An aspartate sits among the hydrophobic side chains on one β-strand face of a DUF930 domain-containing protein from Hyphomicrobiales, and that face was the target of this nanobody. Every structure here was computed, and every verdict on binding came from a prediction rather than a measurement.

Target sequence: MIALSLLAPSLVPRSFADDARTRASLQRLDLQMRLEQVCDLEAMERIGHETSLYRPDRAKSDVISHPKHLGDILSASGAAFRSGGRWYALSFICKASADHLKVLTFDYRIGDVIPEAKWTDYGLWR

Starting nanobody: QVQLQESGGGLVQPGGSLRLSCAASGTHARLFSSGWYRQAPGKERELVASIDPFGSIKYAESVEGRFTISRDNVKNTLYLQMNSLKPEDTAMYYCRDRLWDSWGQGTQVTVSS

Backbone model:
């Protein structure tokens, strides 16, 4: 029995937002939650690509303060991301397409490490 | 849907000053990743100055030290203070905000004796 072999694997890395499974998962969310999720995914991708110091495995827009929704724009001054078992403060401005499935622009600033003593109050975990 | 309107251009002698303004209006009108561009006749539009949402500023080398960009987040207005103007600064000046991907209609700056 000859098994069908797959076509050549992709040689181009894809962002989380471009993955077909990720896109399907986003489509099941309402538009407000979708905007938060697609922007959080973009934050991890951009920080991981643009810094040598961080390898984010989690990002949350609603940590130190609630993000503001301005149509297709998410303004998150109290966000955070996790890298190497530590949480860092994060601010970002993120604009998505109208269906909130694709990030069009993303600007961010990384802040200080969040002391472990504050994690419970912020809903953060190890 | 954000509309941008430039103003403050005009005719000025070399060494003079002008202050350009760009007002944002429309639904959710705010300035986030804003910049000034210019286009002289027969040339491509070029970046003059930009300011990101967190206040980081960038200038073209040809204007650094002479031009100052600023933003009023209460009035949703972008400014360009242009000092020590030279004939080569003559151009149509446009403002843009990258989050809105929109351009203003432009304001003409002419520097001649």
């Amino acid at each position: 029995m000859i098994a069908l072999s797959l076509l050549a694997p992709s040689l181009v890395p894809r962002s989380f937002a471009d993955d077909a499974r990720t896109r399907a998962s986003l489509q099941r969310l309402d538009l407000q939650m979708r905007l938060e999720q697609v922007c959080d995914l973009e934050a991890m991708e951009r920080i991981g690509h643009e810094t040598s110091l961080y390898r984010p495995d989690r990002a949350k827009s609603d940590v130190i303060s609630h993000p503001k929704h301005l149509g297709d724009i998410l303004s998150a001054s109290g966000a955070a991301f996790r890298s190497g078992g530590r949480w860092y403060a994060l601010s970002f401005i993120c604009k998505a397409s109208a269906d909130h499935l694709k990030v069009l622009t993303f600007d961010y600033r990384i802040g200080d490490v969040i002391p472990e003593a504050k994690w419970t109050d912020y809903g953060l975990w190890r | 849907q954000v509309q941008l309107q430039e103003s403050g251009g005009g005719l000025v002698q070399p060494g003079g000053s002008l202050r350009l303004s760009c007002a944002a209006s429309g639904t959710h009108a705010r300035l986030f990743s804003s910049g000034w561009y210019r286009q002289a006749p027969g040339k491509e539009r070029e970046l003059v100055a930009s300011i990101d949402p967190f206040g980081s500023i960038k200038y073209a080398e040809s204007v650094e030290g002479r031009f100052t960009i600023s933003r009023d987040n209460v009035k949703n207005t972008l400014y360009l203070q242009m000092n020590s103007l030279k004939p080569e600064d003559t151009a149509m000046y446009y403002c843009r905000d990258r989050l809105w991907d929109s351009w203003g209609q432009g304001t003409q700056v002419t520097v001649s004796s």

Numbering is sequential along each chain, not by an antibody scheme, and the aspartate is target D107. All replacements were in the binder, each step starting from the best design so far, the baseline.

## Step 1: R30→V + F54→D

R30 in CDR1 leaned on target L70, while F54 in CDR2 covered target S91, F92, D107, Y108 and R109. With these replacements, predicted affinity fell sharply. No reliable pose emerged, but trading a ring for a carboxylate beside target D107 plausibly cost packing and added repulsion.

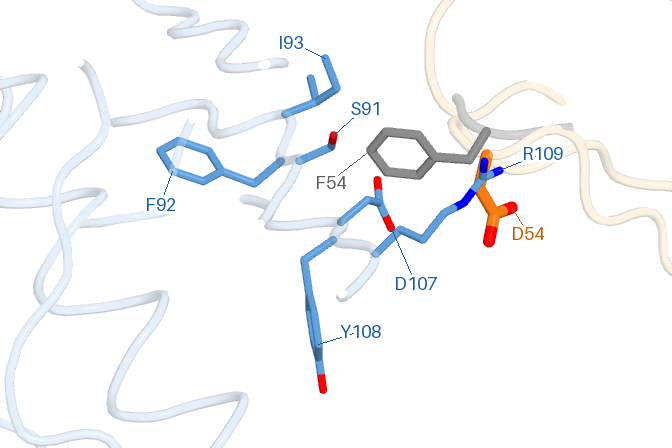
F54→D overlaid on the baseline pose, with the old side chain gray, the new one orange, and target residues including F92, D107 and R109 blue. The close-ups each come from a single predicted structure, whose polar contacts are dashed; the discussion ignores those that don't recur across predictions.

## Step 2: H28→M + R30→N

Both original CDR1 residues touched target L70. Introducing this pair brought a decline in predicted binding. The complex could not be modelled with confidence, so the cause stayed unclear.

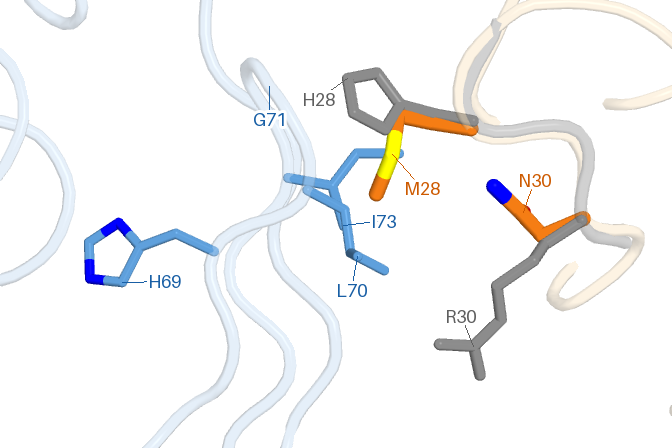
H28→M + R30→N overlaid on the baseline pose, near target H69, L70, G71 and I73.

## Step 3: F54→W + R98→L

F54 lay across the target patch around F92 and Y108, and R98 in CDR3 formed a salt bridge with target D107. There was reason to expect much weaker binding from this pair. The pose was uncertain, but leucine cannot form that salt bridge, a likely cost.

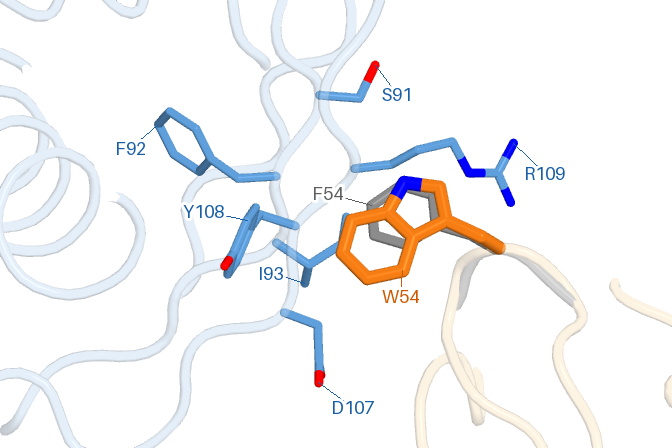
F54→W overlaid on the baseline pose, near target F92, D107 and Y108.

## Step 4: P53→K + W100→I

P53 in CDR2 rested against target I93 and D107, and W100 in CDR3 against target I73. The direction for predicted binding was steeply downward, with no dependable pose. Perhaps a long, charged lysine fitted poorly where the compact proline had been.

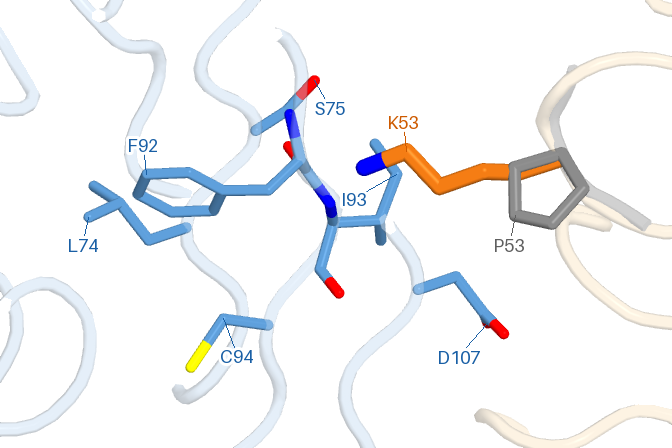
P53→K overlaid on the baseline pose, near target S75, I93 and D107.

## Step 5: R30→G + L99→F

R30 touched target L70, while L99 in CDR3 contacted target I73 and K95, with a backbone hydrogen bond to the latter. With these replacements, predicted affinity rose greatly, and the variant became the baseline.

F99 kept the backbone bond and spread over target I93, C94, K95, T105 and D107. G30 made no lasting contact, but binder H28 gained target G71 and binder F32 gained target L70. The ring probably covered the strands better, and glycine may have let CDR1 settle closer; their effects were not separated.

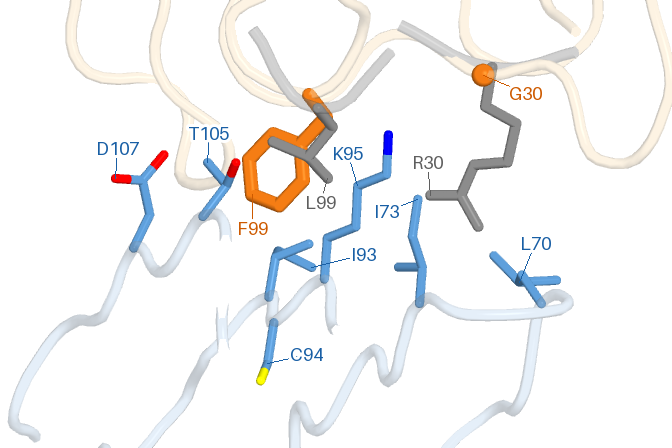
L99→F + R30→G, with target L70, I93, K95 and D107.

## Step 6: H28→Y + P53→W

H28 sat against target L70 and G71, and P53 against target I93 and D107. Introducing the larger rings gave a decline in modelled binding. Y28 kept the same partners, whereas W53 touched only target I93. Losing the contact with target D107, or proline's rigidity, may have mattered.

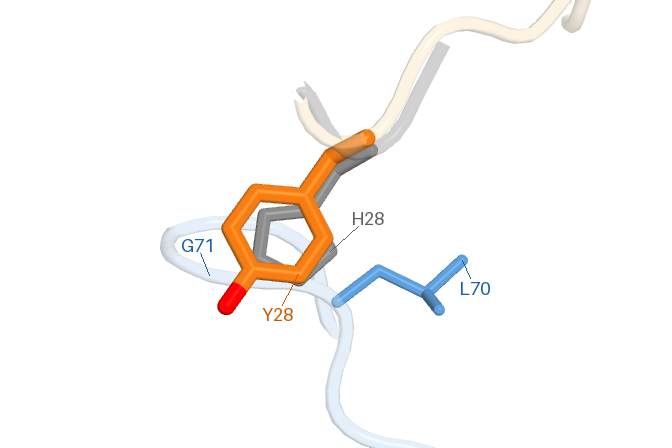
H28→Y beside target L70 and G71.

## Step 7: F32→L + F99→L

F32 in CDR1 spanned target L70, I73 and I93, and F99 covered the strands around target K95 and T105. The prediction gave reason to expect far weaker binding.

L32 only grazed target I93, and L99 kept its backbone bond but packed against just target I73 and I93. Binder H28 lost target G71, and binder D52 came near the like-charged target D107. The leucines were probably too small to cover this surface.

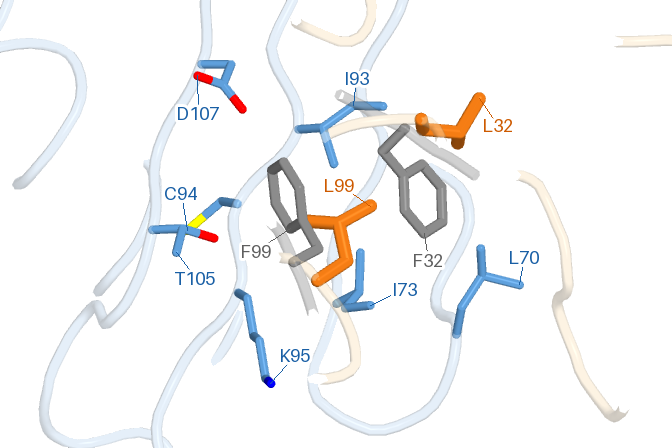
F99→L + F32→L, with target L70, I73, I93 and K95.

## Step 8: F54→Y + R98→L

F54 covered the patch around target Y108, while R98 touched target T105 and paired with target D107. Predicted binding headed sharply downward, leaving no trustworthy pose. As in step 3, the lost salt bridge was a natural suspect, though position 54 had again changed too.

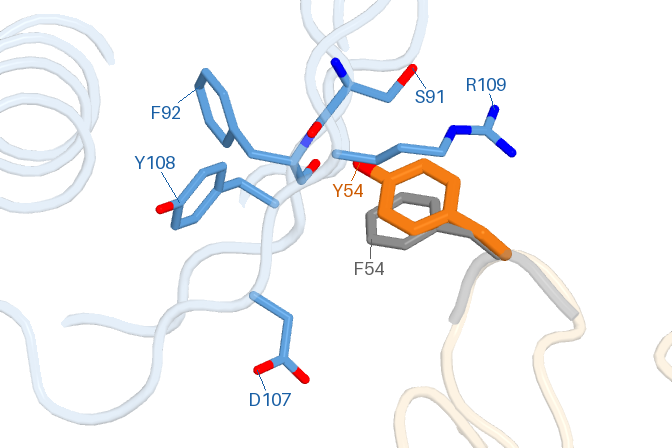
F54→Y overlaid on the baseline pose, near target F92, Y108 and R109.

## Step 9: F54→W + F99→Y

Both phenylalanines bordered target D107, one toward target F92 and the other toward target K95. With these replacements, computed affinity rose, and both were carried forward.

W54 kept the same partners. Y99 held the backbone bond to target K95, traded target C94 for I73, and added hydrogen bonds to the backbone of target I93 and D107 and to the D107 side chain. A well-satisfied hydroxyl plausibly helped. Tryptophan's acceptance here also pointed toward R98→L as the trouble in step 3.

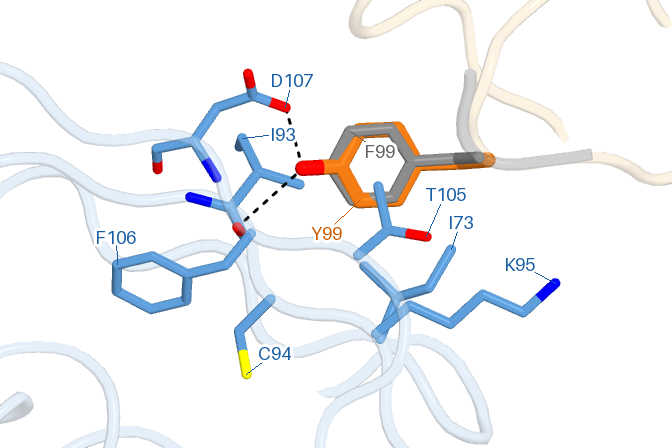
F99→Y, with target I73, I93, K95 and D107.

## Step 10: S33→R + P53→R

S33 in CDR1 only brushed target D107, and P53 sat against target I93 and D107. Introducing the arginines produced a large decline in predicted binding. No convincing pose was found; their bulk may have outweighed any attraction to the aspartate.

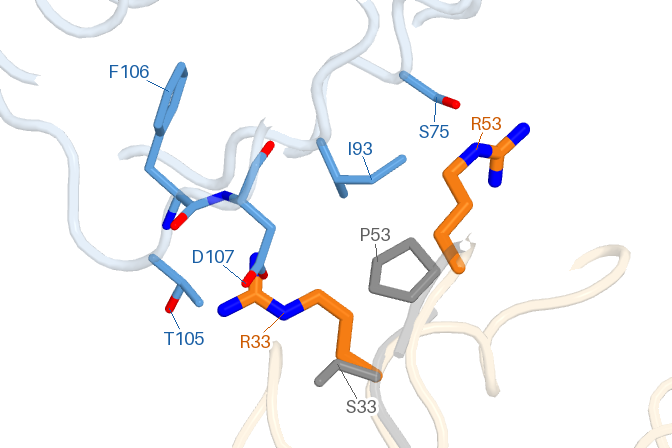
P53→R + S33→R overlaid on the baseline pose, near target I93, T105 and D107.

## Step 11: G30→V + W100→I

G30 had no stable partner, and W100 touched target I73. There was reason to expect stronger binding from this pair, which joined the baseline.

V30 merely grazed target L70, and I100 made no persistent contact. Elsewhere, binder F32 reached target S75, binder Y99 reached target C94, and binder D101 formed a salt bridge with target K95. The benefit was probably indirect, through loop adjustment. Both new residues had appeared in losing pairs (steps 1 and 4), casting suspicion on their companions there, although the baseline had since changed.

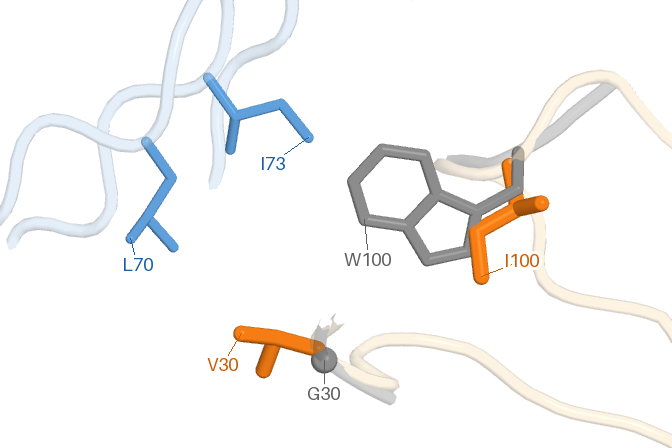
W100→I + G30→V, with target L70 and I73.

## Step 12: P53→I + Y99→D

P53 contacted target I93 and D107, the same residues to which Y99 added hydrogen bonds. Modelled binding went steeply downward, and the pose became unreliable. Aspartate at 99 likely gave up the ring's packing while bringing negative charge near target D107.

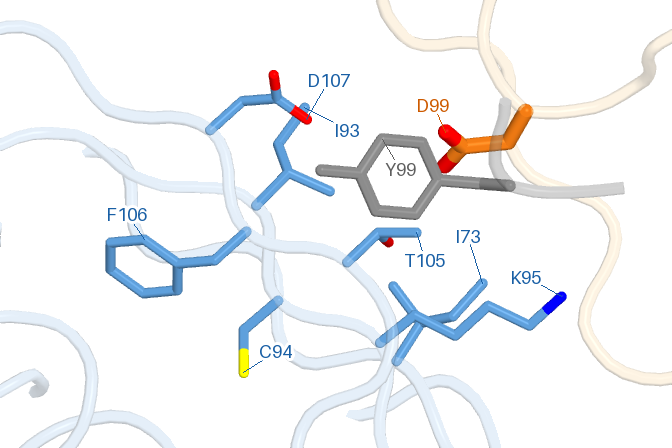
Y99→D, with target I93, K95 and D107.

## Step 13: R98→T + Y99→Q

R98 paired with target D107, while Y99 lay across the strands carrying target I73, I93 and T105. With both replaced, predicted affinity fell a long way. No firm pose remained, probably because the charge pair and the aromatic packing went together.

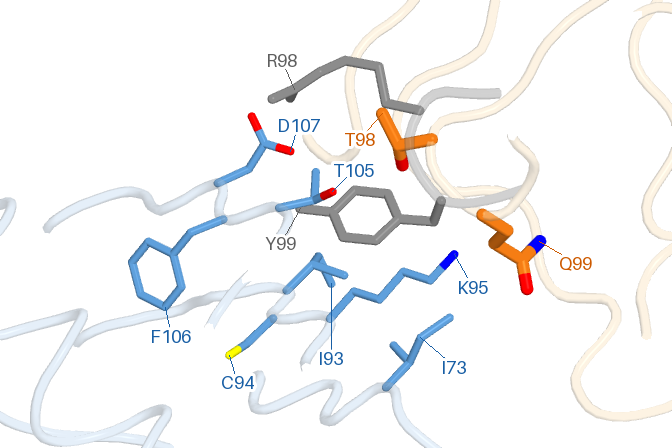
Y99→Q + R98→T overlaid on the baseline pose, near target I93, T105 and D107.

## Step 14: H28→I + Y99→M

H28 touched target L70 and hydrogen-bonded to the backbone of target G71; Y99 bonded to target I93, K95 and D107. Introducing this pair led to a steep decline in computed binding.

I28 kept only target L70. M99 retained target I93, T105 and the backbone bond to K95. Binder S33 gained a hydrogen bond to target D107, but binder P53 lost that residue and binder F32 lost target S75. Hydrophobic bulk apparently could not stand in for hydrogen-bonding rings.

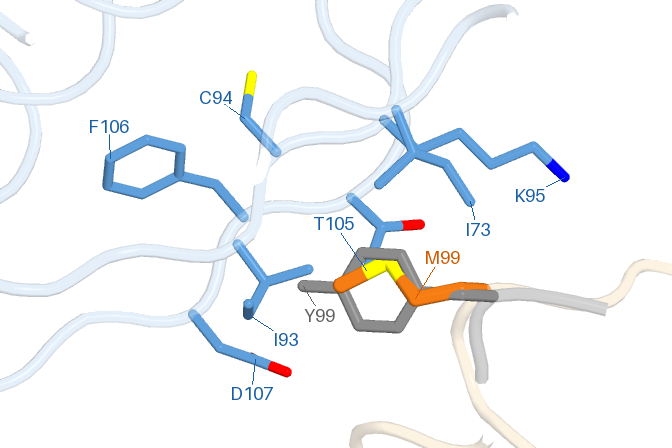
Y99→M, with target I93, K95, T105 and D107.

## Step 15: S33→T + W54→F

S33 lightly touched target D107, and W54 covered target S91, F92 and D107 through R109. There was reason to expect weaker binding here. T33 gained a hydrogen bond to target D107, while F54 lacked the contact with target F92. The smaller ring may have cost more than the new bond returned.

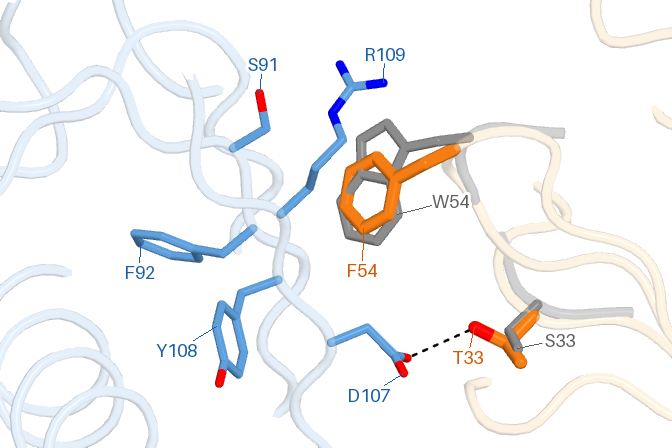
W54→F + S33→T, with target S91, F92, D107, Y108 and R109.

## Step 16: S33→N + R98→F

S33 skimmed target D107, and R98 engaged target T105 and D107. The predicted direction for binding was sharply downward, without a credible pose. Loss of the salt bridge again offered the simplest explanation.

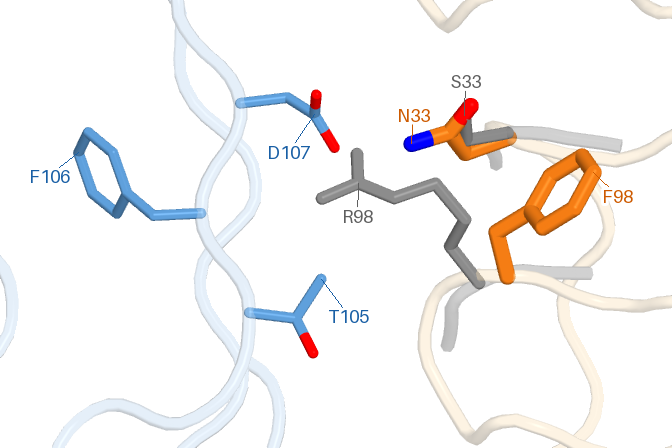
R98→F + S33→N overlaid on the baseline pose, near target T105, F106 and D107.

## The resulting design

The best design came from step 11. It differed from the start by R30→V + F54→W + L99→Y + W100→I and was predicted to bind far better, with a confidently modelled interface.

Final sequence: QVQLQESGGGLVQPGGSLRLSCAASGTHAVLFSSGWYRQAPGKERELVASIDPWGSIKYAESVEGRFTISRDNVKNTLYLQMNSLKPEDTAMYYCRDRYIDSWGQGTQVTVSS

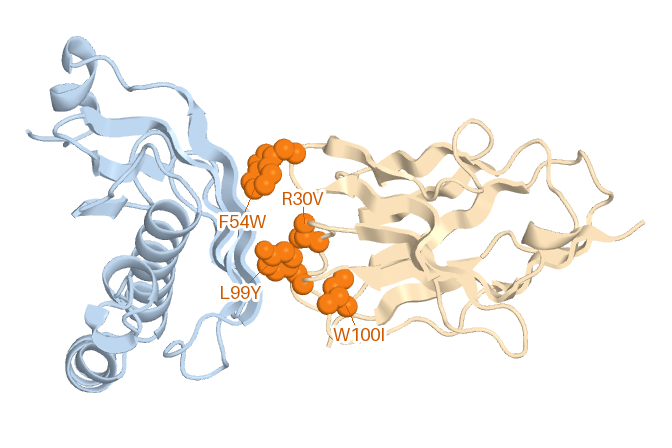
The final complex, with the target pale blue, the binder pale orange and side chains differing from the start as orange spheres.

Replacements always came in pairs, so preferences at single positions remained inferences. The predictions favored a binder that surrounded target D107 with arginine at 98 for the salt bridge, a broad aromatic such as tryptophan at 54, compact proline at 53, and an aromatic at 99, best of all a hydrogen-bonding tyrosine. Around that core, binder F32 covered target L70, I73 and I93, binder H28 bonded to target G71, and binder D101 paired with target K95. Binder positions 30 and 100 needed little direct contact and did well with valine and isoleucine.

The predictions argued against removing R98, putting an acid at 54 or 99, giving up the ring at 32 or 99, and crowding 33 or 53 with larger side chains.